Target, a universal stress protein from Vibrio: MKYQHILVALELSEESQVLLQRASYMAKQHEAHVSFVHIDGSHGEIYPELVDIHNNPQQSPLHKETMDQLHGFEESFELPLKHFFVGTGDLADKLEATIGDNGIDLLICGHHHDFWSRIISYSKHLIHKSPVDILVVPINP

Starting design, a 66-residue minibinder: MARAETLEEFVRLMEEYLRSGDPELRRRLSGMFYPAPDGRLIVYAVIFEPEDNVEAMRLAREAAAQ

Computed backbone of the complex, before any changes:
Amino acid sequence: MKYQHILVALELSEESQVLLQRASYMAKQHEAHVSFVHIDGSHGEIYPELVDIHNNPQQSPLHKETMDQLHGFEESFELPLKHFFVGTGDLADKLEATIGDNGIDLLICGHHHDFWSRIISYSKHLIHKSPVDILVVPINP
Amino acid sequence: MARAETLEEFVRLMEEYLRSGDPELRRRLSGMFYPAPDGRLIVYAVIFEPEDNVEAMRLAREAAAQ
């Protein structure tokens, strides 16, 4: 089986570099597209949908410092991105639609207290709607 | 390669490893997976070498299809 499109769930932390390394290796082995997603939990403007900041670089749905960090991850990634989705709040339905609409078949995420709970919740919600596998990358203690 | 019987078991073992660094838990979690009821797959990254993930995920999908 070959994955076609890998989505990486990024956090604003050092652990995201491990996810980038995993995504790069997996994408090369599968000749897959790679997209990023970041769902910010901070209280910013309520954004009704995910914004693709890779293909719409003039849009800035989050604070400048956060946007600079996110673009920094994009610049450090060794493969071209197809999309970089950014949103706020609880966007489970939008994420599900985005996964389905883009043919995403692998989700790579880290294991962290808060993020793991969100991924478990998304997994239970998504499991009946979209055929996507989930690779959980451990974060060293 | 090990199959977790429940998602809660998988999460508990992974959190215990992250807290303790126990080498035995590291070995148990290597390639461990939880197949959801519809045969979807959650695979713990095969510990720390990216090249191991490709084979581990292939084997886990085959096992989950049983």

The site has three parts. In the middle, binder Leu41, Val43 and Ala45 form backbone hydrogen bonds with a target strand at Ile134 and Val136. On one side, the binder's first helix rests against target His111, Trp116 and Ile120. On the other, its third helix meets target Arg22, Tyr25 and Leu135. All structures and binding outcomes here come from computation, and none has been measured. Each trial alters the best design so far, called the parent, and every change is in the binder.

Trial 1. What do Leu7Ile in the first helix and Gly21Met in a loop do?

Result: The pair is predicted to be harmful. Binder Leu7 lies against target Ile120, while Gly21 has no lasting contact. The variant cannot be placed reliably on the target, so contacts cannot show which change is responsible.

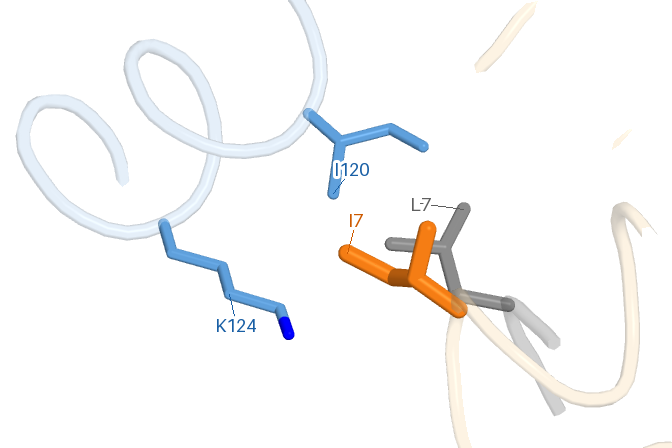
Leu7Ile overlaid on the parent's pose near target Ile120 and Lys124, with the old side chain gray, the new one orange and target residues blue. Throughout, dashed lines are the polar contacts of just the one model drawn; the text follows the consensus of the predictions, so the two can differ.

Trial 2. What follows from reversing a loop charge with Glu49Lys?

Result: Predicted binding is essentially unchanged, and the parent stays. Either side chain only grazes target Arg22, which may be why its charge matters little.

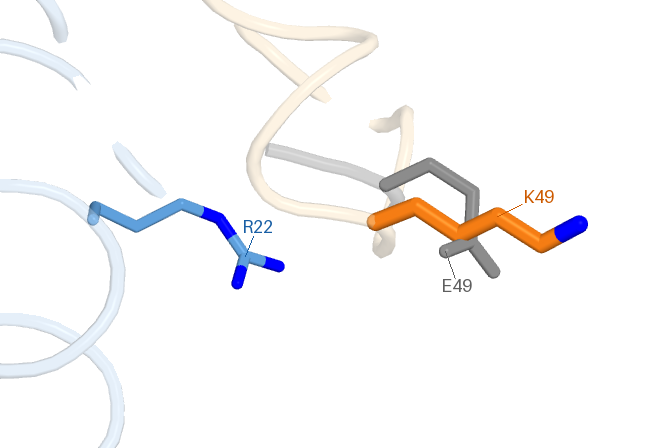
Glu49Lys beside target Arg22.

Trial 3. How does Met14Leu in the first helix fare?

Result: The variant is predicted to bind worse. Binder Met14 rests on target His111 and Trp116, and with leucine no dependable pose emerges. The shorter, branched side chain may fit these rings less well than flexible methionine.

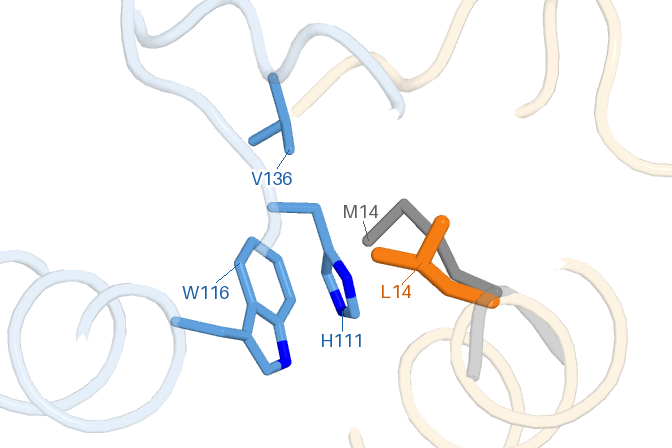
Met14Leu overlaid on the parent's pose, with target His111, Trp116 and Val136.

Trial 4. What does Asp38Ser do in the loop between the binder's strands?

Result: Predicted binding is improved, and this becomes the parent. Both residues merely brush target Ile127, but binder Pro37 now settles against it, and Leu18 reaches target His113. A small, uncharged residue may let the loop sit more comfortably.

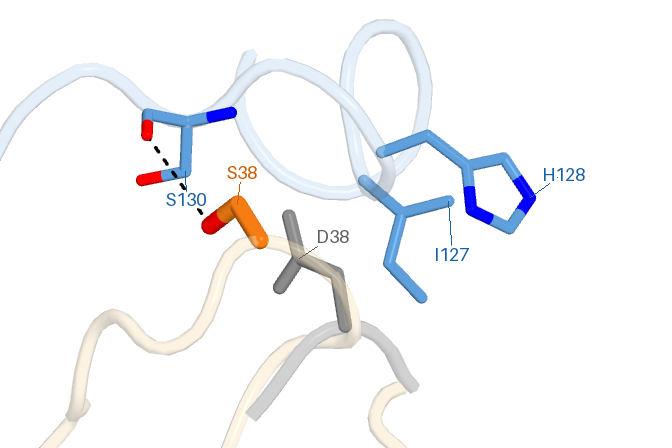
Asp38Ser with target Ile127, His128 and Ser130.

Trial 5. What about Ala36Met in the first strand with Phe48Arg in a loop?

Result: The predicted effect is strongly positive, and both changes are carried forward. Where Ala36 has no steady contact in the parent, methionine reaches target Ile127 and Ser130. Position 48 loses its backbone hydrogen bond to target Arg22, while binder Ala45 gains contact with target Leu135 and Val137. Added nonpolar packing is a plausible reason, though neither change is tested alone.

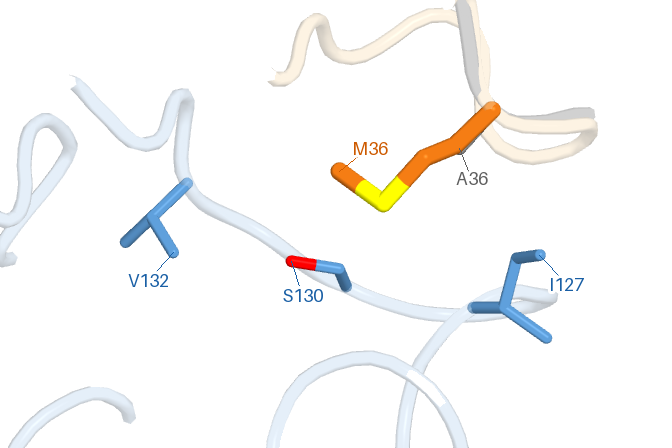
Ala36Met with target Ile127, Ser130 and Val132.

Trial 6. How do Met36Lys and the loop changes Ser38Thr and Arg48Leu act together?

Result: Predicted binding is greatly reduced. Binder Lys36 hydrogen-bonds to the target backbone at Ile127, Ser130 and Val132, but Thr38 lacks the bond that Ser38 makes in this parent to the backbone of target Ser130. Binder Pro37 and Arg40 also lose contacts. The new polar bonds apparently do not repay a disturbed loop.

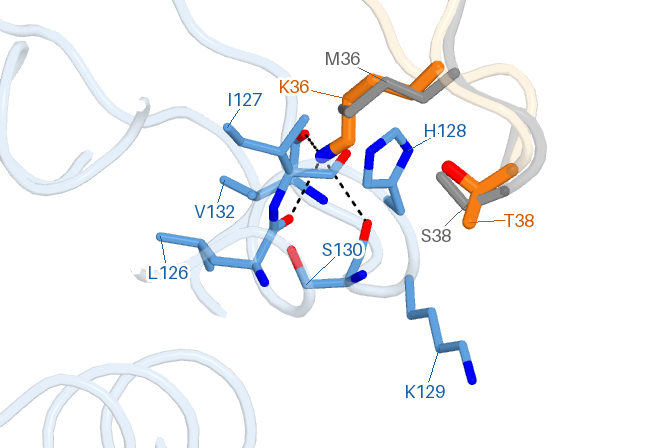
Met36Lys and Ser38Thr with target Leu126 through Ser130 and Val132.

Trial 7. What comes of Leu18Phe in the first helix, with Met32Leu and Leu41Arg in the strands?

Result: The calculation disfavors the set. Binder Arg41 adds a salt bridge to target Asp133, and position 32 stays out of contact. Phe18 lacks leucine's contact with target Trp116, and binder Met14 loses its hold on target His111, which may outweigh the new charge pair.

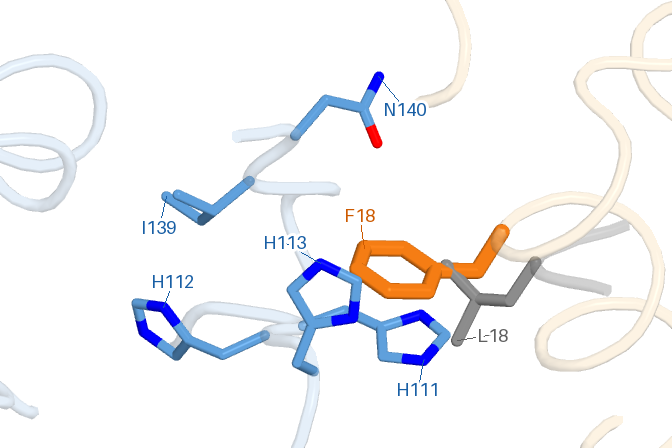
Leu18Phe near target His111, His112 and His113, with the old binder overlaid on the new pose.

Trial 8. What does Leu18Phe do alone?

Result: It is predicted to be harmful. Leucine touches target His111, His112, His113 and Trp116, whereas phenylalanine touches target His111 and Asn140. Binder Met14 again loses its backbone hydrogen bond to target His111. In this parent, the larger ring seems to shift how the helix sits.

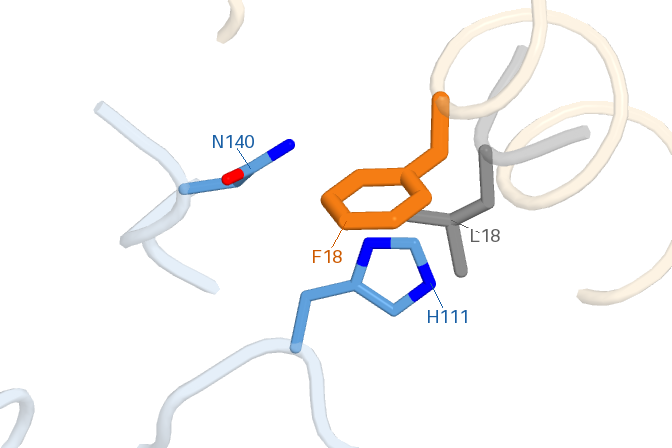
Leu18Phe near target His111 and Asn140, with the old binder overlaid on the new pose.

Trial 9. How does the design respond to Leu7Asn in the first helix and Pro50Gly in the third?

Result: It is predicted to bind far worse. Binder Asn7 gains a hydrogen bond to target His128 but gives up contact with target Lys124. Gly50 loses proline's packing against target Arg22 and Tyr25. Lost nonpolar surface and looser helices could both contribute.

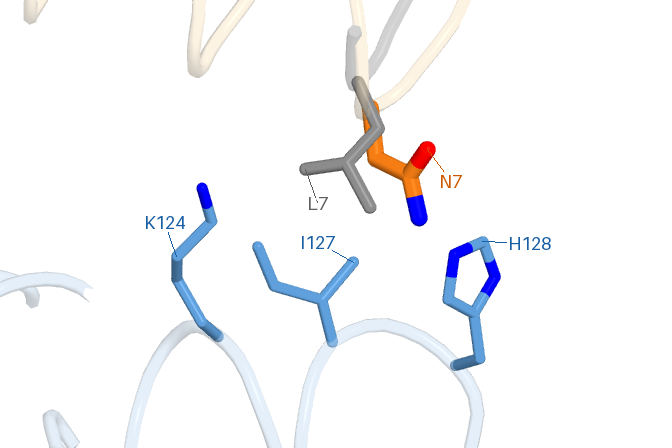
Leu7Asn with target Lys124, Ile127 and His128.

Trial 10. What is the effect of Ile47Asp in the loop before the third helix?

Result: The change is predicted to be helpful and joins the parent. Isoleucine leans on target Pro138, while aspartate has no stable target contact. Binder Ser38 gains packing against target Ser130, but the contacts do not clearly explain the improvement.

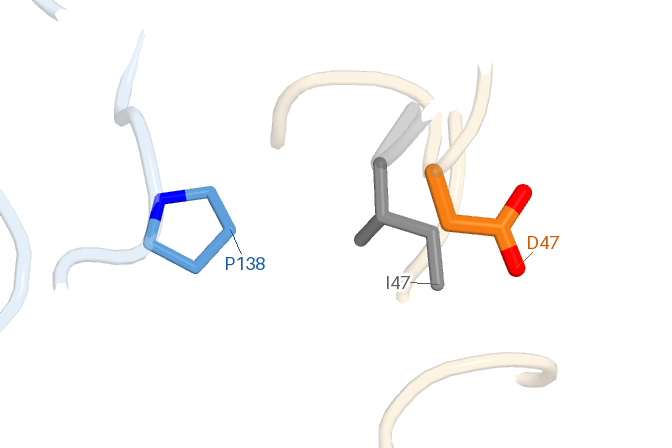
Ile47Asp near target Pro138.

Trial 11. What happens when Ala2Glu, near the chain's start, accompanies Leu18Phe and Leu41Arg?

Result: The predicted effect is negative. Position 2 remains off the interface. Binder Phe18 spreads across target His111 to His113, Ile139 and Pro141, and Arg41 again pairs with target Asp133. As in trial 7, however, binder Met14 lets go of target His111, so the added contacts may come at a neighbor's expense.

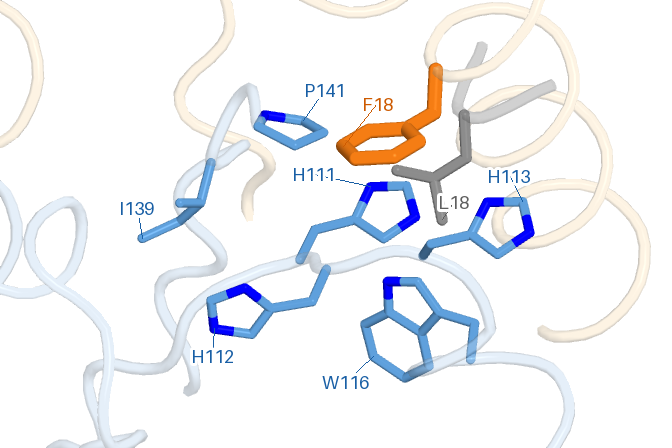
Leu18Phe with target His111 to His113, Trp116, Ile139 and Pro141.

Trial 12. What do Met14Arg and Leu18Met do alongside Arg40His in the second strand?

Result: The calculation strongly disfavors them. Both helix positions keep their packing partners. Binder His40 still lies along target Pro131 to Asp133 but lacks arginine's salt bridge to Asp133. That loss may matter, as may a new charge beside target Trp116, and the trial cannot separate them.

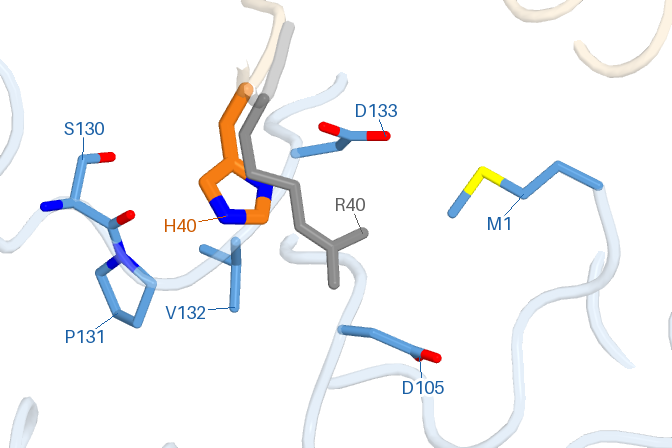
Arg40His with target Ser130 through Asp133, Met1 and Asp105.

Trial 13. How do Ser38Asp, Arg40Met and the third-helix change Glu51Leu fare?

Result: Predicted binding is sharply reduced. Binder Asp38 loses the hydrogen bonds to the backbone of target Ile127 and Ser130. Met40 cannot make arginine's bonds to target Pro131 and Asp133, and Leu51 hardly reaches target Tyr25, on which glutamate rests. Losing several polar anchors at once is a likely cause.

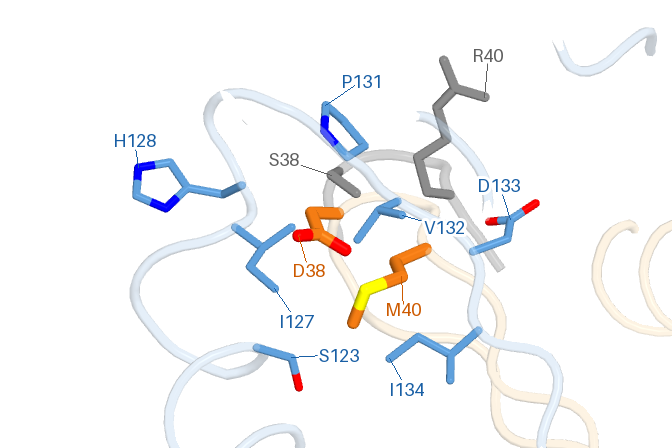
Arg40Met and Ser38Asp with target Ser123, Ile127, His128 and Pro131 through Ile134.

Trial 14. What about Glu51Asn and Met57Pro, both in the third helix?

Result: This variant is predicted to bind worse. Binder Asn51 keeps the contact with target Tyr25, but position 57 trades target Leu135 for Tyr3. Proline within a helix also removes a backbone hydrogen bond, so it may distort this one.

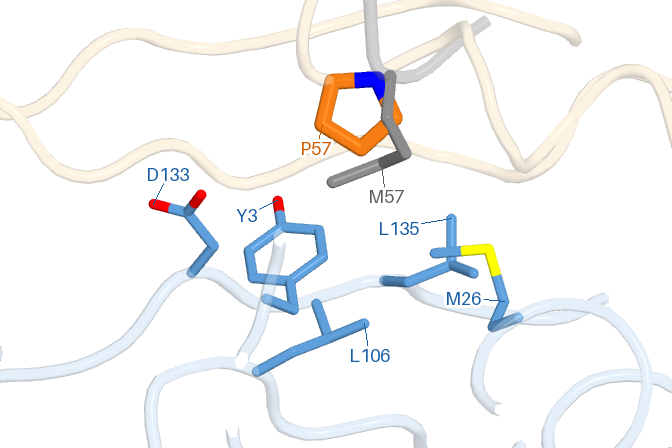
Met57Pro with target Tyr3, Met26, Leu106, Asp133 and Leu135.

Trial 15. What follows from enlarging two side chains with Leu18Trp and Ser38Leu?

Result: Together they are predicted to be harmful. Binder Trp18 keeps target His111 and adds His112. Leu38 only skims target Lys129 to Pro131, without serine's hydrogen bonds, again suggesting that this loop suits a small polar residue.

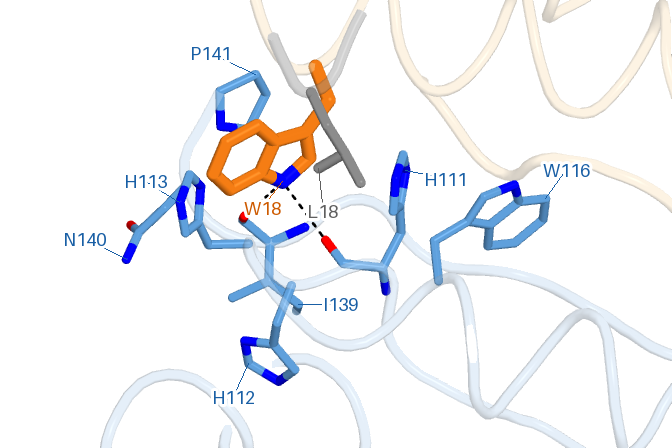
Leu18Trp with target His111 to His113, Trp116 and Ile139 to Pro141.

Trial 16. How does Leu18Phe combine with Ala45Ser, just past the second strand, and Pro50Glu?

Result: The set is predicted to be harmless but brings no clear gain, so the parent stays. Binder Ser45 adds a hydrogen bond to target Arg22, Glu50 forms a salt bridge with the same residue, and Phe18 adds target His112. Binder Arg40 loses its salt bridge to target Asp133, so gains and losses may cancel.

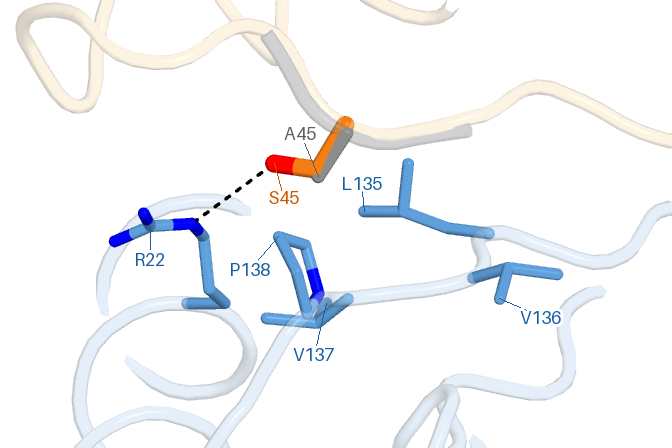
Ala45Ser with target Arg22 and Leu135 through Pro138.

Trial 17. How does Leu18Phe combine with Leu41Pro in the second strand and Asn53Asp in the third helix?

Result: The calculation favors the set, and all three are kept. Binder Asn53 scarcely touches the target, whereas Asp53 forms a salt bridge with target Arg22 and rests on Leu135. Pro41 retains the backbone bond to target Ile134 and replaces a hydrogen bond to target Asp133 with packing. Phe18, like leucine, touches target His111. Since Leu18Phe alone is disfavored in an earlier parent, the other changes are likelier sources of the gain, though neither is isolated.

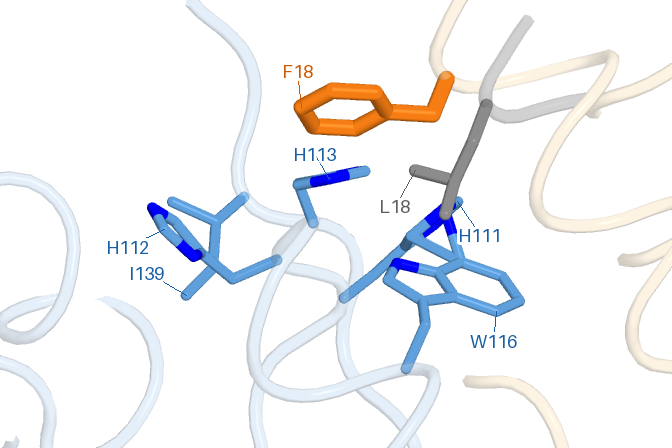
Leu18Phe with target His111 to His113, Trp116 and Ile139.

The best design overall comes from trial 17 and is predicted to bind far better than the start, with a confidently modelled interface. It carries Leu18Phe, Ala36Met, Asp38Ser, Leu41Pro, Ile47Asp, Phe48Arg and Asn53Asp.

Final sequence: MARAETLEEFVRLMEEYFRSGDPELRRRLSGMFYPMPSGRPIVYAVDREPEDDVEAMRLAREAAAQ

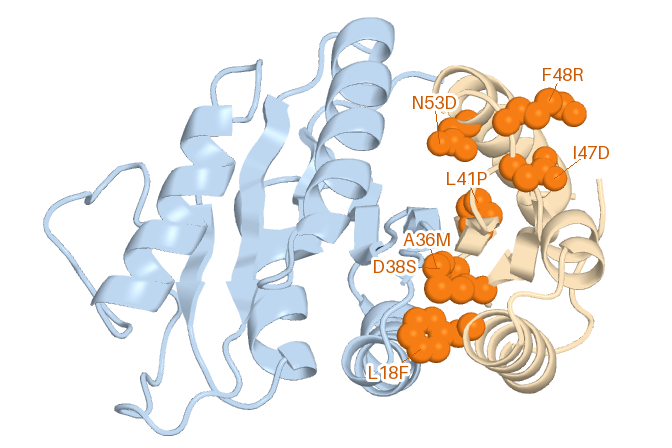
The final complex, with the target pale blue, the binder pale orange and side chains that differ from the start as orange spheres.

For this target, the predictions favor a binder whose residues 41 to 45 pair through the backbone with target Ile134 and Val136, supported by complementary charges. Binder Arg40 and Arg61 face target Asp133, and binder Asp53 faces target Arg22. Near target Ile127, they favor a small, neutral serine at binder position 38 and, on evidence from combined changes, a long nonpolar methionine at 36. Position 47 does better with aspartate than isoleucine.

The helices supply mostly nonpolar packing in the favored models. Binder Val11 and a flexible Met14 cover target Trp116, binder Pro50 and Val54 cover target Tyr25, and binder Met57 covers target Leu135. Position 18 meets target His111 with leucine or phenylalanine, with no evidence that extra bulk helps in itself.

The predictions argue against replacing binder Met14 and against combinations that replace Leu7, Ser38, Arg40 or Met57, or put arginine at 41. Several disfavored variants gain a hydrogen bond or salt bridge, so judge each new contact together with those it displaces.